# Substitutions in a minibinder against a Chitinophagaceae SCP domain-containing protein

The binder covered a strand edge and the flanking helices and loops of its target, an SCP domain-containing protein from Chitinophagaceae. The third strand of this 64-residue minibinder paired with that edge through backbone hydrogen bonds, while side chains from all three of its strands reached the surrounding surface. All structures and binding outcomes were computed, and none was tested experimentally.

Target sequence: MAIDVLKYVNEYRRKKGLSPLVMNNVMNAEALKHSQNMASRRTSFGHNGFDGRSNRISSAISGISEVGENVSMGSTSAKEVVDHWLKSDVHRENIEGHYKITGIGIAADKRGILYFTQIFAMN

Starting binder sequence: MSRRSRRRRVRRTRVEVVVRAPDGRYYAGVETTETVTDLDTGRVYWLSAQSFRLRRTLPEALAQ

Structure prediction before any mutation:
Amino acid sequence: MAIDVLKYVNEYRRKKGLSPLVMNNVMNAEALKHSQNMASRRTSFGHNGFDGRSNRISSAISGISEVGENVSMGSTSAKEVVDHWLKSDVHRENIEGHYKITGIGIAADKRGILYFTQIFAMN
Amino acid sequence: MSRRSRRRRVRRTRVEVVVRAPDGRYYAGVETTETVTDLDTGRVYWLSAQSFRLRRTLPEALAQ
């Protein structure tokens, strides 16, 4: 599912004349952990813990100057989450952002509700 | 329209956020959370976005 989210994001970026984002394994792990924490209710829906994620990413990857994050709760597929983000100007702005690398993670809660996290970074 | 337009109700909140990183830099940006109701189906979904720039000093972080 994460690879398909990236495919839809990069399809949109290509249509807008933007360079494709490249997955980074540290960022994927951070995005997955955050989705898992939201799905298990270890943290609330949103961006709690972003300072920790950003610090670990900046420690592992040289030259980080910008970071963004899109999350979703209740989208049912990779195509649907990207469609939902693109309909929202602030989420679309992250997808169109001046970023180079990304991480994507998805987790389901006990009821099968999906939590999506995409982290963007510029280096 | 070339694609189907769907009716939606969106409730949005925005919060400015500044956080000091352990390396002495600052994360400064905006968090926007949306609750979306699809008026055709009644489904509800939630979105939230943040964007941050890393700055050396607090004044640089606040000047964005």

Each design was made from, and compared with, the best binder up to that point, called the template. Substitutions always refer to the binder.

## 1. V15R and V19A

V15R with V19A gave a better predicted binder. Position 15, in the first strand, had no stable target contact as either valine or arginine. Binder Ala19 lay against target Asp51, as valine had, and binder Phe52 gained contact with target Val67. These small changes did not reveal which substitution mattered. Both entered the template.

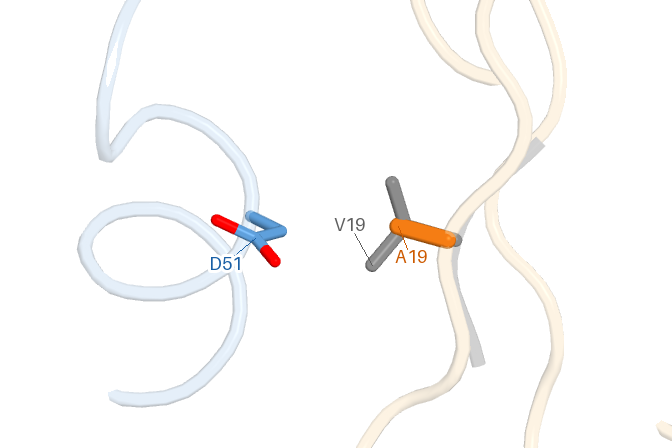
V19A beside target Asp51, with the old side chain in gray, the new one in orange and the target residue in blue. Throughout, dashed lines are the polar contacts of just the one model drawn; some don't hold up in repeat predictions, and the text doesn't count them.

## 2. R6H and Y45S

For the binder carrying R6H and Y45S, modeled association was strongly disfavored relative to the template. Binder Tyr45, in the third strand, had rested against target Gly74 and His84, which serine only grazed. R6H removed a like-charge pairing between a binder loop and target Lys87, but the salt bridge from binder Arg12 to target Asp89 also disappeared. Loss of the aromatic surface plausibly outweighed any electrostatic relief. Neither substitution was kept.

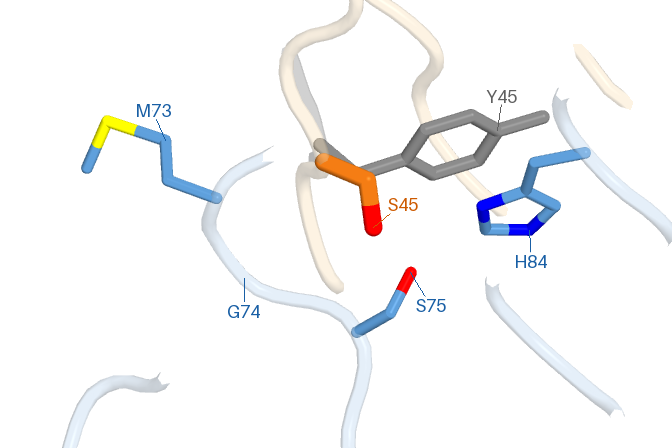
Y45S with target Met73, Gly74, Ser75 and His84.

## 3. R20P and Q50V

The binding prediction for R20P with Q50V was a gain. In the third strand, binder Val50 preserved glutamine's contacts with target His47 and Phe50 and its backbone hydrogen bonds to target Glu69 and Asn94, and added packing against Glu69. Valine's branched side chain favors strand geometry, which may have suited this paired segment. Binder Pro20 lightly brushed target Asp51 and Asn55, where arginine had made no lasting contact. Both substitutions were carried forward, their separate effects unresolved.

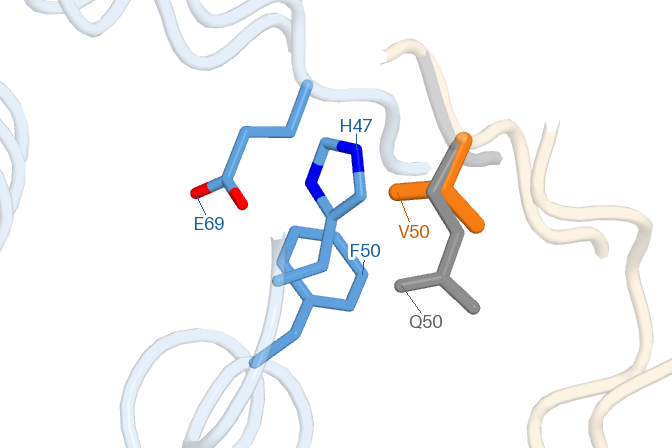
Q50V with target His47, Phe50 and Glu69.

## 4. A49L

The predicted affinity of the A49L variant was much lower than that of the template. Binder Ala49, in the third strand, sat against target Val90 and His91. Leucine additionally reached target Asn70 and Asn94, but nearby binder Leu47 lost contact with target Ser72. The larger side chain probably crowded a site suited to a methyl group and disturbed the seating of the strand. Alanine was retained.

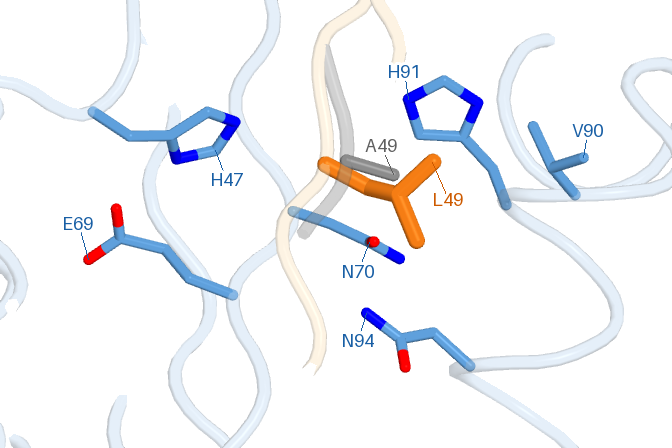
A49L among target His47, Glu69, Asn70, Val90, His91 and Asn94.

## 5. P22D and V50Q

The variant with P22D and V50Q was predicted to be a weaker binder than the template. Binder Asp22, in the first strand, kept proline's contact with target Asn55 and added hydrogen bonds to it. Restoring glutamine at binder position 50 removed the packing against target Glu69. The result was consistent with a preference for valine there, although losing proline's rigidity could also have contributed. The template was unchanged.

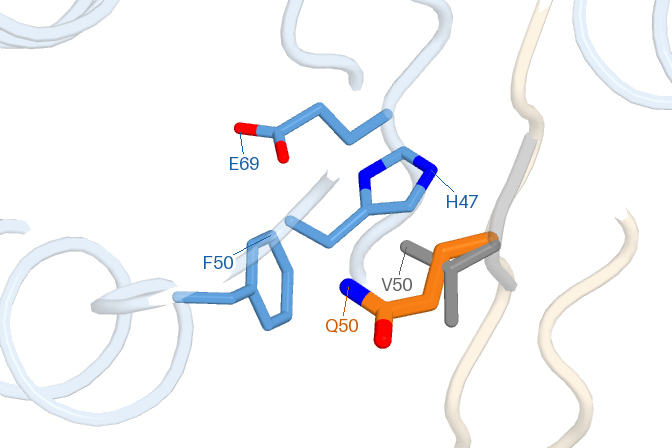
V50Q with target His47, Phe50 and Glu69.

## 6. Y27T and V50N

Y27T with V50N yielded a worse binder in the model. Binder Tyr27, in the second strand, had contacted Ser54 on a target helix, whereas threonine made no persistent contact. Binder Asn50 added a hydrogen bond to the backbone of target Glu69 but gave up packing against that residue and target Phe50. Reduced packing at either site may have cost more than the new bond supplied. Both substitutions were discarded.

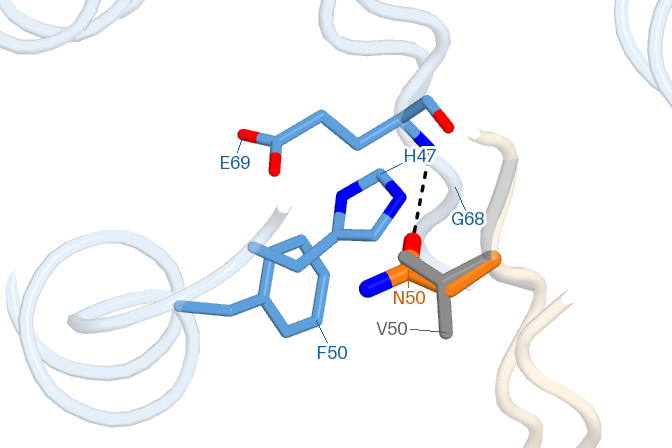
V50N with target His47, Phe50, Gly68 and Glu69.

## 7. R8D and Y27S

With R8D and Y27S, computed association was strongly disfavored relative to the template. Binder Arg8, in the first strand, had lain against target Lys87, which the shorter aspartate scarcely reached despite its complementary charge. Binder Ser27, like threonine before it, lost the contact with target Ser54. Shortening both side chains likely weakened two separate parts of the interface, and neither change was kept.

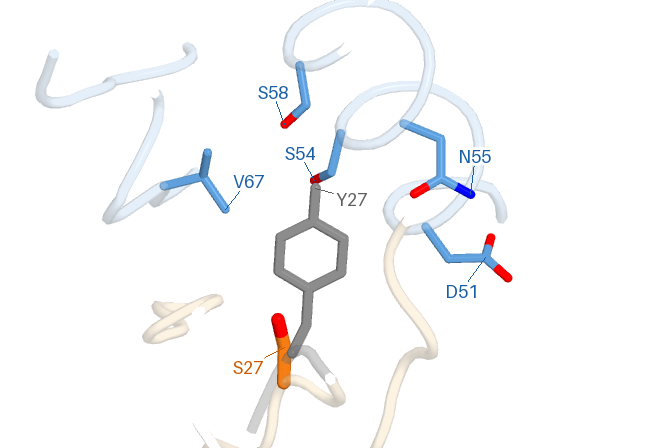
Y27S with target Asp51, Ser54, Asn55, Ser58 and Val67.

## 8. E31Q and Y45L

The binding prediction for E31Q with Y45L was a large loss. Binder Gln31, in the second strand, still met target His47, and binder Leu45 still met target Gly74 and His84. Elsewhere, binder Leu47 lost target Ser72, while binder Phe52 gained target Val67. These contacts did not explain the size of the loss, although a preference for an aromatic ring at position 45 would fit both this result and design 2. The template stood.

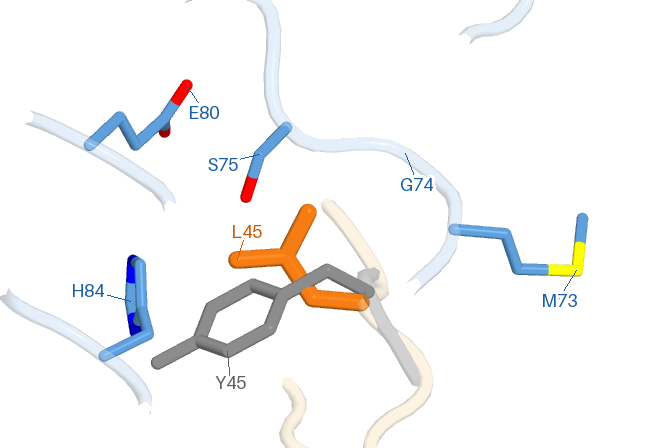
Y45L with target Met73, Gly74, Ser75, Glu80 and His84.

## 9. A49L and F52V

The modeled affinity of the variant with A49L and F52V was far below the template's. Binder Leu49 reached target Asn70, and binder Leu47 again parted from target Ser72. Further along the third strand, binder Val52 kept phenylalanine's contact with target Phe50 and its backbone pairing with target Val67, against which it now also packed. Because A49L alone had produced a large predicted loss, the effect of F52V could not be judged. Neither was retained.

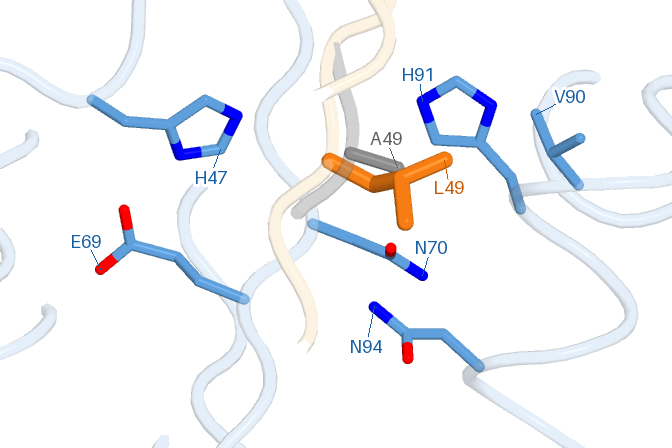
A49L with target Asn70, Val90, His91 and neighboring residues.

## 10. Y27W

The Y27W variant was predicted to be a much stronger binder than the template. Tryptophan preserved tyrosine's contact with target Ser54, extended to target Val67 and formed a hydrogen bond with target Asn55. Binder Phe52 also gained contacts with target Asp51 and Val67, and the backbone of binder Pro20 bonded to target Asn55. The indole, a broad nonpolar ring system with a hydrogen-bond donor, appeared well suited to bridging the target's helix and strand. Y27W joined the template.

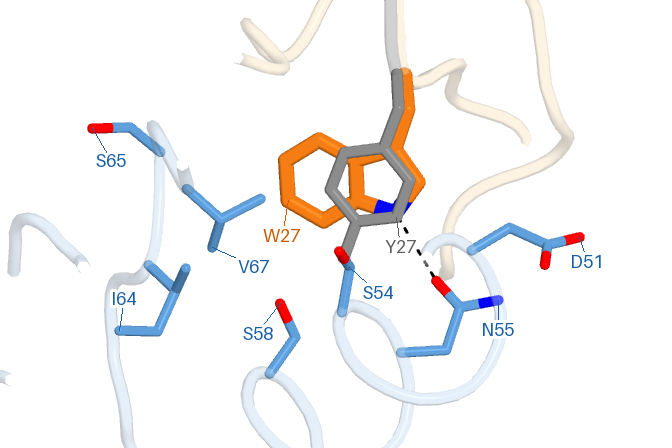
Y27W with target Ser54, Asn55, Val67 and neighboring residues.

## 11. R8D and A19Y

R8D with A19Y produced a worse predicted binder. Binder Asp8 lost arginine's hydrogen bond to the backbone of target Lys87 and most of the contact with that residue. Binder Tyr19 stayed against target Asp51 and bonded to target Ser54, while binder Trp27 exchanged Ser54 for target Ile64, Ser65 and Glu66. Tyrosine may have displaced the tryptophan, but its effect could not be separated from that of R8D. Both were set aside.

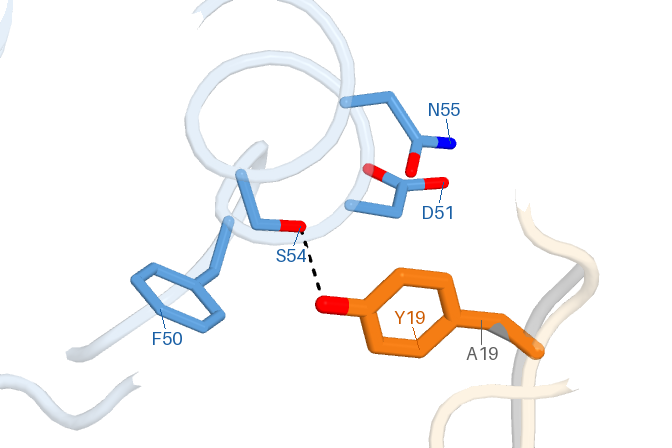
A19Y with target Phe50, Asp51, Ser54 and Asn55.

## 12. R12P and V50Y

For the binder carrying R12P and V50Y, predicted association was much less favorable than for the template. Proline at binder position 12 abolished the salt bridge to target Asp89 and, lacking a backbone amide hydrogen, may have distorted the first strand. Binder Tyr50 maintained the backbone hydrogen bonds but lost valine's packing against target Glu69. Either change could have been costly, and neither was carried forward.

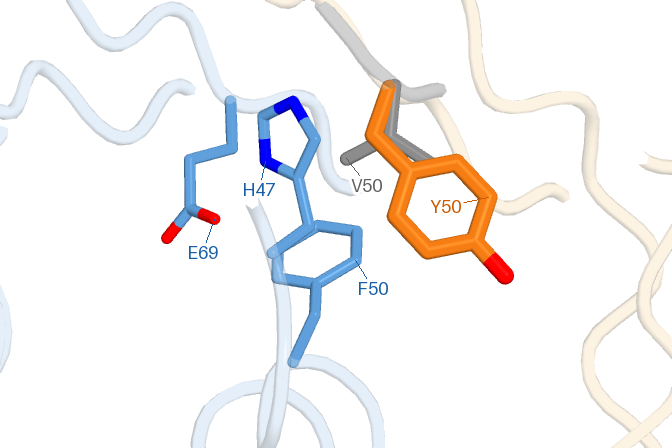
V50Y with target His47, Phe50 and Glu69.

## 13. R43E and A49L

The computed effect of R43E with A49L was a large loss of binding. Binder Arg43, in the third strand, had formed a salt bridge with target Glu80 and a hydrogen bond to the backbone of target Gly74. Glutamate lost both and brought two negative charges together. Binder Leu49 remained against target Val90 and His91. Repulsion was a plausible added penalty, though A49L could have sufficed alone. The template was retained.

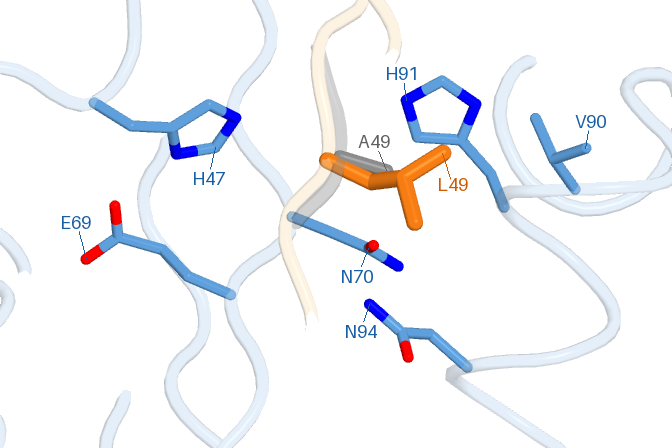
A49L beside target Val90, His91 and surrounding residues.

## 14. L54F

The expected affinity of the L54F variant was lower than the template's. Binder Leu54 lay at one end of the paired segment, sharing a backbone hydrogen bond with target Ser65. Phenylalanine still touched Ser65, but the bond was lost, suggesting that accommodating the ring pulled the strands out of alignment there. Leucine was kept.

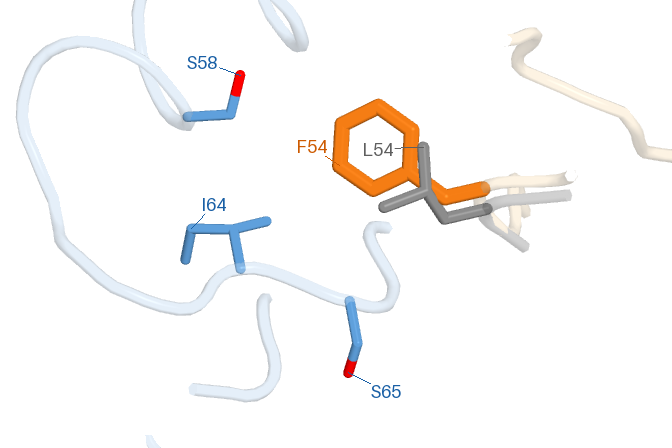
L54F with target Ser58, Ile64 and Ser65.

## 15. E31V and V50Q

The variant with E31V and V50Q was modeled as a weaker binder than the template. Binder Val31 made only marginal contact with target His47, against which glutamate had rested. Binder Gln50 once more kept its backbone hydrogen bonds without packing against target Glu69. Looser contact at either position could have accounted for the decline, and neither substitution was adopted.

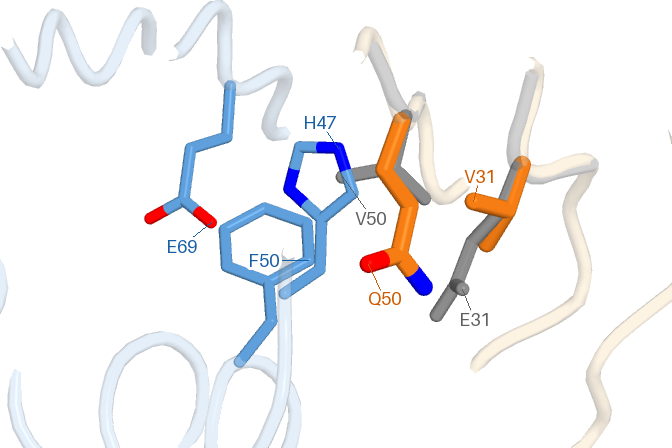
V50Q and E31V with target His47, Phe50 and Glu69.

## 16. R43G and R53E

R43G with R53E gave a far worse predicted binder. Glycine at binder position 43 removed the interactions with target Gly74 and Glu80. Binder Arg53 had lain along target Glu66 and formed a salt bridge with it, whereas glutamate placed a like charge nearby. The third strand thus lost a charge pair near each end, which likely explained the outcome, although the individual costs were not isolated. Both substitutions were rejected.

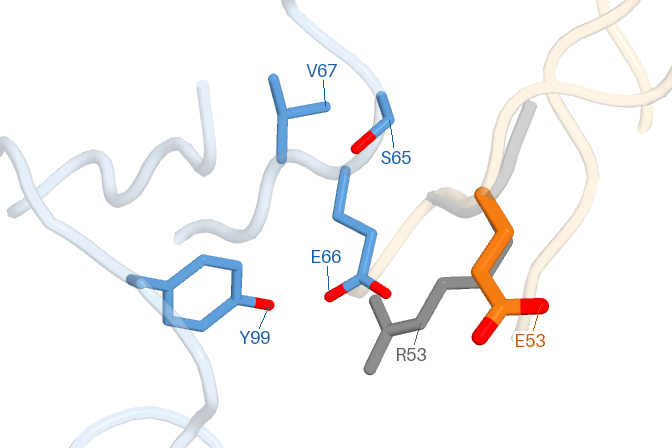
R53E with target Ser65, Glu66, Val67 and Tyr99.

## The final design and the target's preferences

Design 10 was the best overall. It carried V15R, V19A, R20P, Y27W and Q50V, had a confidently modeled interface and was predicted to bind far better than the starting design.

Final binder sequence: MSRRSRRRRVRRTRREVVAPAPDGRYWAGVETTETVTDLDTGRVYWLSAVSFRLRRTLPEALAQ

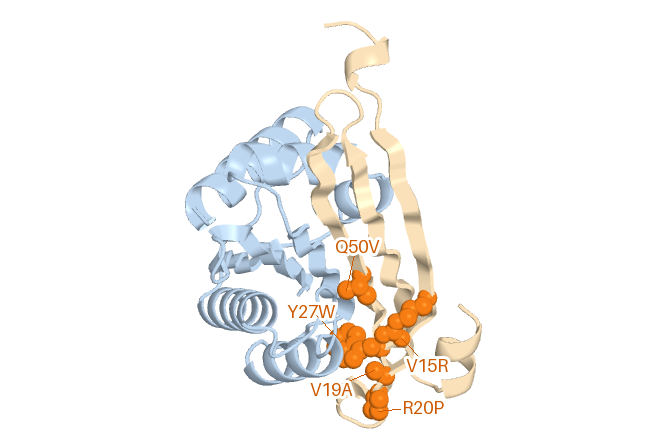
The final complex, with the target in pale blue, the binder in pale orange and the side chains that differ from the start as orange spheres.

The predictions favored a binder whose third strand, from Trp46 to Leu54, paired closely with the target edge from Met73 to Ser65. Along it they favored a small alanine at position 49, leucine over phenylalanine at 54 and probably valine at 50, although that position was never varied alone. Binder Trp46, Leu47, Ser48 and Phe52 supplied further contacts, but their side-chain requirements were not established. The clearest predicted gain came from tryptophan at binder position 27, spanning target Ser54, Asn55 and Val67.

Less directly, paired substitutions supported tyrosine at binder position 45 against target His84, a long side chain at position 8 beside target Lys87, and arginines at positions 12, 43 and 53 facing target Asp89, Glu80 and Glu66, respectively. The predictions argued against bulk at binder position 49 and, more tentatively, against short polar residues at 27 and acidic residues opposite the target's glutamates. Added contacts or hydrogen bonds were not in themselves enough, and the favored designs gained packing while keeping the strands paired.